# Minibinder variants against a Natrialbaceae blue copper domain protein

The target is a blue (type 1) copper domain-containing protein from Natrialbaceae.

Target sequence: MVTFYWTRMTNHRSVGRRRALAVSGAALTAGLAGCTSSSDDGGDDDNEWQQPLNPDDWEDVDEIQLMGYTGGWEGAEPDLIDGIRNPTLLLFDGNEYELTWENADGVNHNLAIRNEDNRVVSGLRTADIHSRGDAATLEFEANSNMHEYLCEPHPRRMLGYIHVEE

Starting binder sequence: DNDPKYYSIDEVYVEKDGYVIYARVQIGEKEIRITLYFYKLDDNDELIDNYEKTVILSPDYSVEEAKAIAKALLKAA

This is the structural model for those sequences.
């Protein structure tokens, strides 16, 4: 790690903006429409495609577990997201949830829940965790402002979506 | 809790020599911290390398100034 100090800089005009327009797991939404099974390896029974979006599968879910890797979140619980990278979470408006993540690679991570404007909802942010094997939990009531969950240090690869069902 | 309020610079990153670089801005009472997160993944999205660089600013900077500095640091990285 390198740390340095510097002096205050003057303002200058932004020359433009760069945003990923389609930040969603496009493979997930398109994959439900009959995209090919992508993985044929024999290593994991659950890794062939993004998780399904069937509300019936989520009705009895109130505890969610993720593993944090710099290359992406990996689902662990419920079984329907086990092994899925950056799984979409289908939550019901007004239901209470516990979302736990474990640091799986020893890189600095946290987890935050954000709205569509990329702002943290209701202060739902864990502390940063640097140690492999350590975990943090958010307890919350789901609401329609919840759009995504992410690692704030690594938002490009460690971002999954939340769909809140009425 | 008395922890600093935090901002992330959303969807702003650079790629250089196979690294992805993202800046995080953390606003505190006694400092503003801009951390650049560098990581490199292989073709299986497994971590090859990672490190961080941190720049400390006076808390007298505005949020908008800190965000502009973070963007400039990303472009200069």
């Amino acid at each position: 790690m390198v740390t340095f100090y510097w002096t205050r800089m003057t303002n200058h005009r932004s020359v433009g903006r760069r945003r990923a327009l389609a930040v969603s797991g496009a493979a997930l939404t398109a994959g439900l429409a009959g995209c090919t099974s992508s993985s044929d390896d024999g290593g994991d029974d659950d890794n062939e495609w993004q998780q399904p979006l069937n509300p019936d599968d989520w009705e009895d879910v109130d505890e969610i577990q993720l593993m944090g890797y710099t290359g992406g979140w990996e689902g662990a619980e419920p079984d329907l997201i086990d092994g899925i990278r950056n799984p979409t979470l289908l939550l019901f408006d007004g239901n209470e949830y516990e979302l736990t993540w474990e640091n799986a690679d020893g890189v600095n991570h946290n987890l935050a829940i954000r709205n569509e404007d990329n702002r943290v909802v209701s202060g739902l942010r864990t502390a940063d965790i640097h140690s492999r094997g350590d975990a943090a939990t958010l307890e919350f009531e789901a609401n329609s402002n919840m759009h995504e969950y992410l690692c704030e240090p690594h938002p490009r690869r460690m971002l999954g979506y939340i769909h809140v069902e009425e | 809790d008395n922890d600093p309020k935090y901002y992330s610079i959303d969807e702003v990153y650079v790629e250089k020599d196979g690294y992805v670089i993202y800046a995080r801005v953390q606003i505190g009472e006694k400092e503003i911290r801009i951390t650049l997160y560098f990581y490199k993944l292989d073709d299986n999205d497994e971590l090859i390398d990672n490190y961080e660089k941190t720049v400390i600013l006076s808390p007298d900077y505005s949020v908008e100034e800190a965000k502009a500095i973070a963007k400039a640091l990303l472009k200069a990285a």

All structures are computed, and whether a mutation strengthens, weakens or maintains binding is predicted rather than measured.

## Y22S

With Y22S, the binder is predicted to bind far more tightly than the starting design. On strand 3, the tyrosine rests against target P155, whereas serine hydrogen-bonds to the backbone of target P153 in a shifted pose. A small polar side chain probably lets the strand approach this proline-rich loop. This mutant becomes the reference, the design that subsequent mutants are built on and compared with.

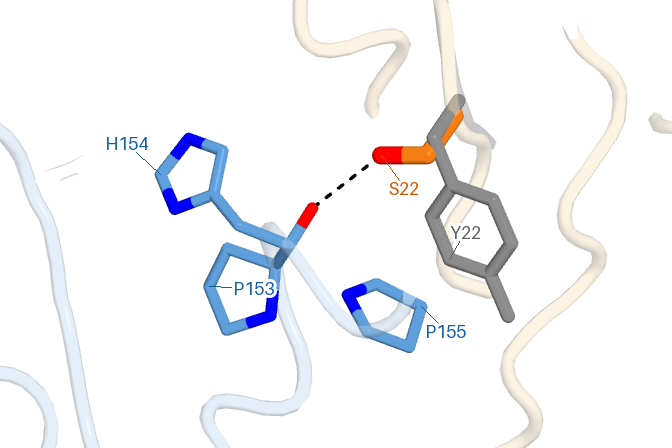
Y22S beside target P153, H154 and P155 (blue), with the old side chain (gray) overlaid on the pose of the new one (orange). Throughout, dashed lines are the polar contacts of just the one model drawn; the description keeps to bonds found in a majority of the models.

## P4Q, R33A, Y37T and K53L

Together, P4Q, R33A, Y37T and K53L are far inferior by the score. Binder position 33 loses a hydrogen bond to target Y5, position 53 leaves target W6, and position 37 moves from target P153 to H154. Loop position 4 has no stable contact either way. The losses on strands 4 and 5 may add up, but no single mutation can be blamed.

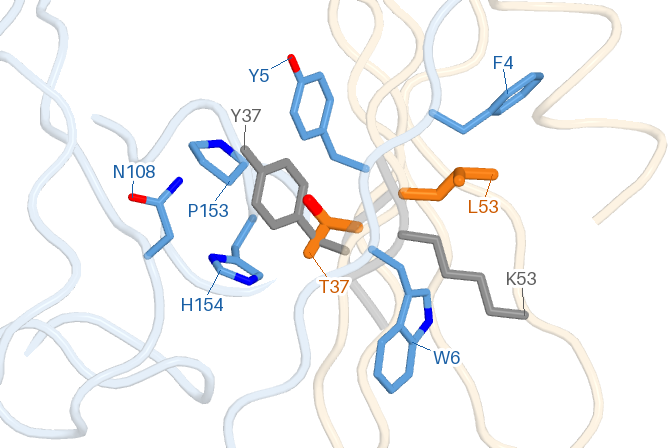
Y37T and K53L with target W6, P153 and H154.

## P4D and S8N

Predicted binding is about unchanged by P4D and S8N. On strand 1, N8 gains a hydrogen bond to the backbone of target E152, while D4 only grazes target R119. Binder D10 and R24 lose packing against target P155 and E152, respectively, possibly cancelling the gain. Neither mutation is kept.

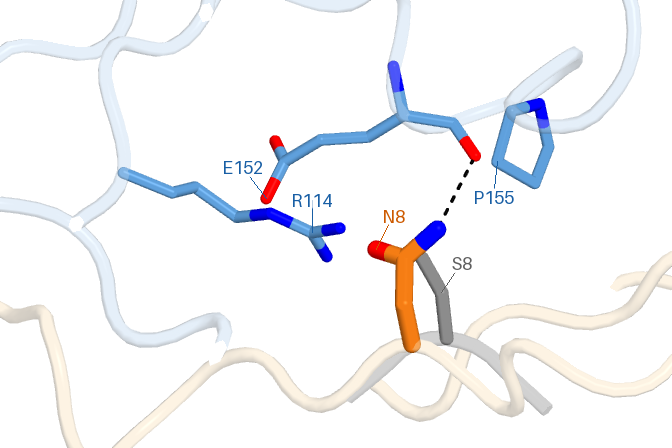
S8N with target R114, E152 and P155.

## R24K

The R24K mutant is predicted to bind far more weakly. Lysine preserves the salt bridge from strand 3 to target D128 but loses arginine's packing against target E152 and P153. Charge alone seems insufficient here, and the broad, flat guanidinium group probably matters too.

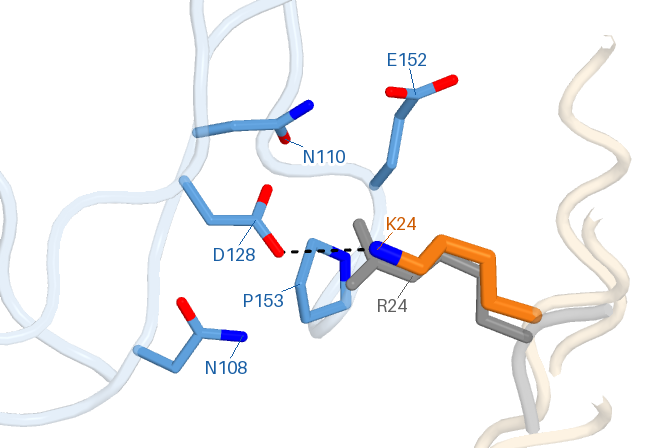
R24K with target D128, E152 and P153.

## R24H, D45Y, E46N and D49Y

Combining R24H, D45Y, E46N and D49Y gives a design far inferior by the score. In a different pose, H24 still lies against target E152 and P153 but has no salt bridge to D128. Y45 gives up bridges to target R85 and R157, Y49 gives up one to target R8, and N46 loses only faint contacts. The lost charge pairing is a plausible cause.

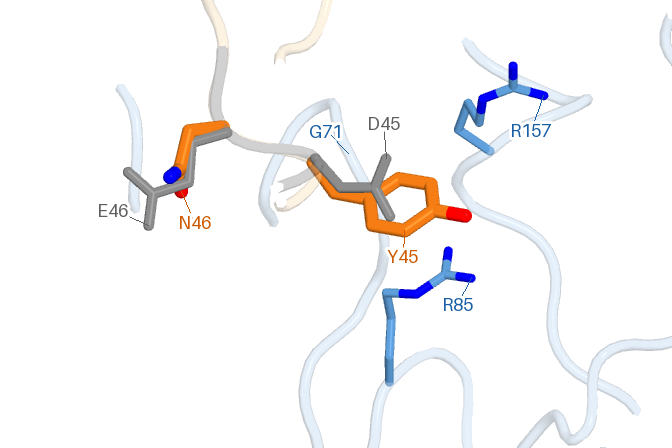
D45Y and E46N with target G71, R85 and R157, the old binder overlaid on the new pose.

## R24V, D42F, N44E and D45N

Predicted binding is much weaker with R24V, D42F, N44E and D45N. The short valine loses the bridge to target D128 and scarcely reaches E152 and P153. In the binder's loop, E44 takes over the bridge to target R85 from position 45, and F42 finds no lasting partner. Losing binder R24 is the likeliest cause, though this mutant does not isolate it.

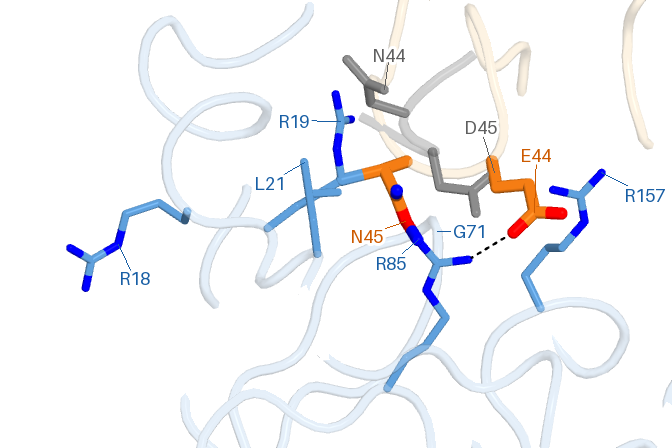
D45N and N44E with target R19, R85 and R157.

## S8N, V12E, I48L and N50E

The mutant carrying S8N, V12E, I48L and N50E is level with the reference by the score. Binder N8 again bonds to the backbone of target E152. On strand 5, E50 stays against target V107 and adds a hydrogen bond from its backbone to target R8, while E12 and L48 make no stable contact. The extra bonds bring no evident benefit, and the reference stands.

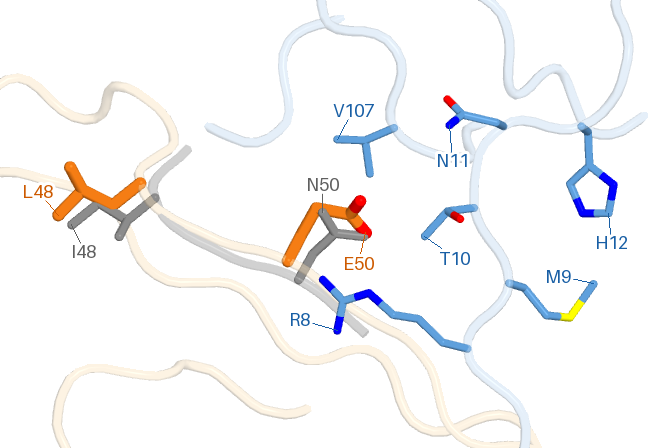
N50E and I48L with target R8, N11 and V107.

## R24Q

On its own, R24Q is inferior by the score. Neutral glutamine cannot form the salt bridge to target D128 and only brushes E152 and P153. The contacts do not explain why it costs less than lysine, which keeps the bridge.

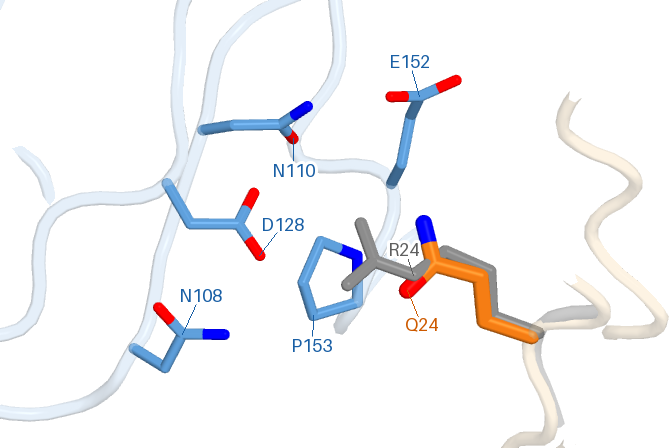
R24Q with target D128, E152 and P153.

## R33Y, D45T, L47I and I48V

R33Y, D45T, L47I and I48V leave predicted binding much the same and are not carried forward. Y33 loses the hydrogen bond to target Y5, and T45 the bridges to target R85 and R157. I47 reaches target V107 as well as T70, which may compensate, while V48 remains peripheral.

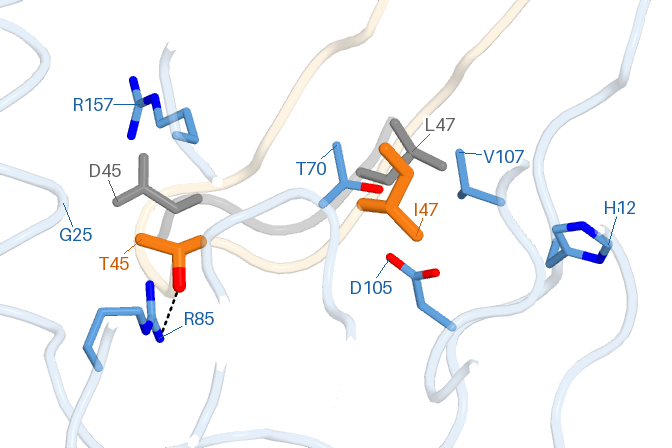
L47I and D45T with target T70, R85, V107 and R157.

## N44L, D45Q, L47Q and N50F

With N44L, D45Q, L47Q and N50F, the binder is predicted to bind far more weakly. No reliable pose emerges, so the new contacts are unknown. In the reference, this stretch meets target T70, R85, V107 and R157, and altering so much of it may unseat the binder.

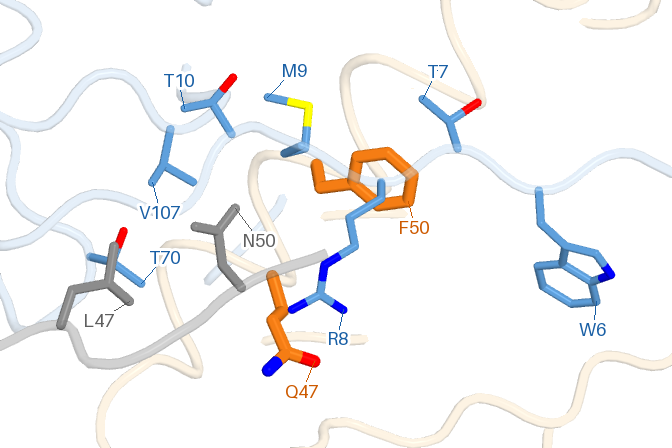
N50F and L47Q overlaid on the reference pose, with target T70 and V107.

## N44Q and N50K

The pair N44Q and N50K is far inferior by the score. The pose is again too uncertain to interpret. In the reference, binder N44 only skims target R19, whereas N50 sits against target V107, so the lysine is the more likely, though unproven, culprit.

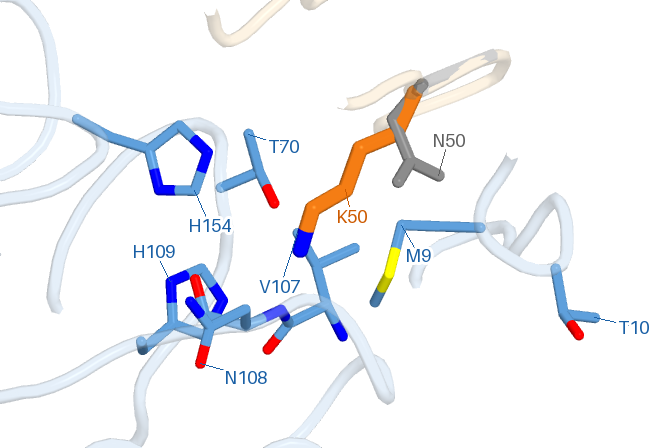
N50K overlaid on the reference pose, with target T70, V107 and H154.

## V12E and D45N

By the score, the V12E and D45N mutant is on a par with the reference, which stays. E12 lightly touches target R156, and N45 trades the bridges to target R85 and R157 for glancing contacts. A negative charge at binder position 45 therefore appears dispensable.

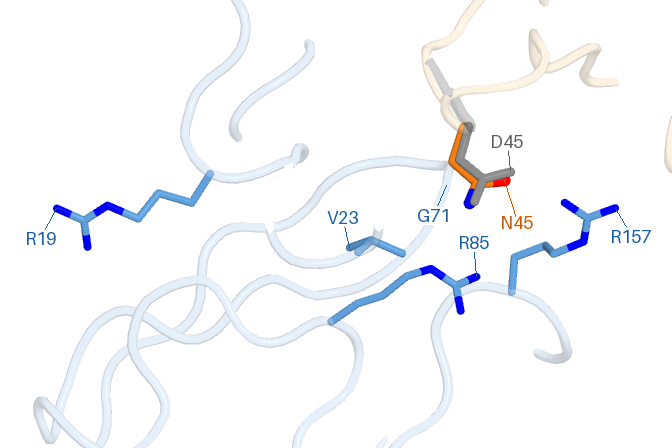
D45N with target G71, R85 and R157.

## D3F and Y6S

D3F and Y6S yield a design predicted to bind more tightly. On strand 1, the tyrosine's packing against target R125 gives way to a hydrogen bond from the serine's backbone as the pose shifts. Loop position 3 has no stable contact before or after. Removing the bulky ring may let the strand settle, but the two effects are not separated. Both mutations join the reference.

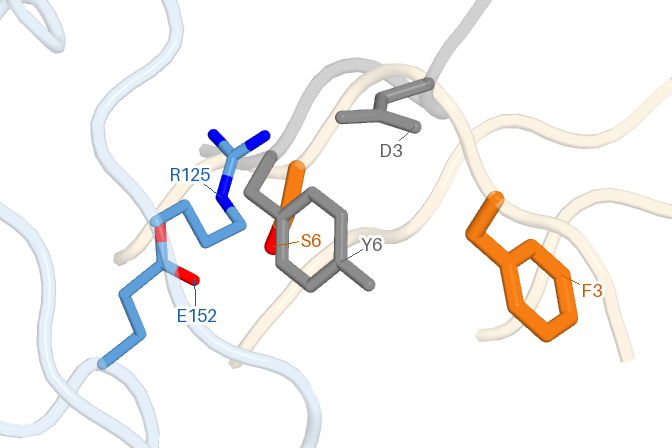
Y6S and D3F with target R125 and E152.

## I48L

I48L makes no appreciable difference to predicted binding and is not retained. The isoleucine on strand 5 has no lasting contact and leucine merely grazes target R13, consistent with a position at the edge of the interface.

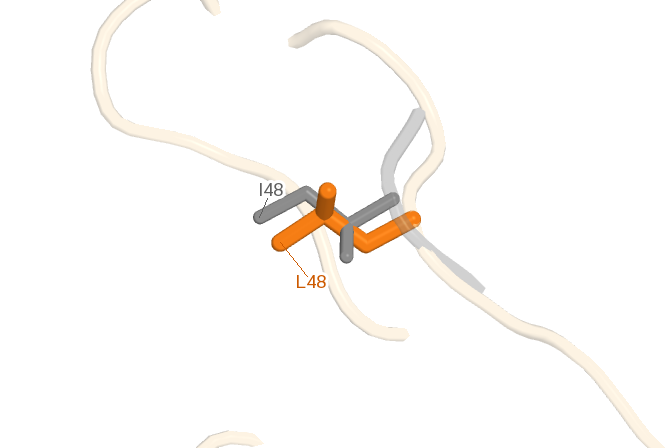
I48L, with no target residue near enough to be drawn.

## Y13F, V20E, D45H and T54S

The combination of Y13F, V20E, D45H and T54S is superior by the score and becomes the reference. On strand 3, E20 forms a salt bridge with target R157, which valine hardly reaches. H45 replaces aspartate's bridges with hydrogen bonds to target R85 and R157 and leans on R85. F13 keeps a ring against target R156, while position 54 loses a backbone hydrogen bond with target Y5. Fuller engagement of the target's arginines may explain the gain, although no mutation is isolated.

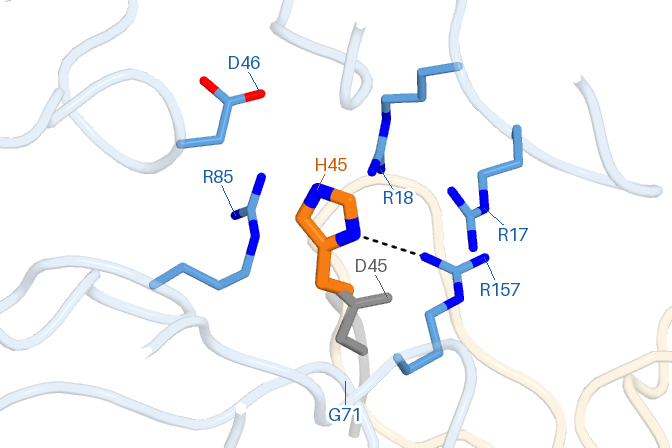
D45H with target G71, R85 and R157.

## Final design

The best design of the series carries D3F, Y6S, Y13F, V20E, Y22S, D45H and T54S. It is predicted to bind far more tightly than the start, with a confidently modelled interface.

Final sequence: DNFPKSYSIDEVFVEKDGYEISARVQIGEKEIRITLYFYKLDDNHELIDNYEKSVILSPDYSVEEAKAIAKALLKAA

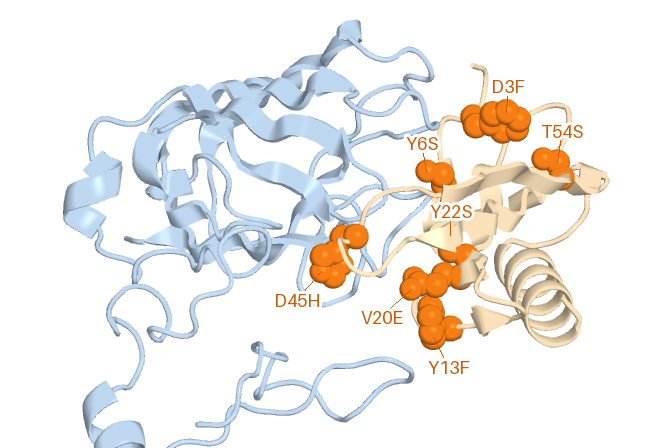
The final complex, with the target pale blue, the binder pale orange and the mutated side chains as orange spheres.

## What the target wants

The predictions favor a close fit around the target's E152–R157 loop. Serine at binder position 22 bonds to that loop's backbone and is much preferred to tyrosine. Arginine at position 24 pairs with target D128 and E152 while lying against P153. In the final model, binder S6 and S8 also hydrogen-bond to target E152.

The target's arginines are met by acidic, polar or aromatic side chains: binder D10 at R114, E20 at R157, H45 at R85 and R157, and F13 at R156. Binder Y37, Y39, L41 and L47 supply aromatic and aliphatic packing across target P153, H154, G71 and T70.

The predictions disfavor replacing binder R24, even with lysine. Less certainly, since each comes with other mutations, they also disfavor threonine at position 37 and lysine or phenylalanine at position 50, beside target V107.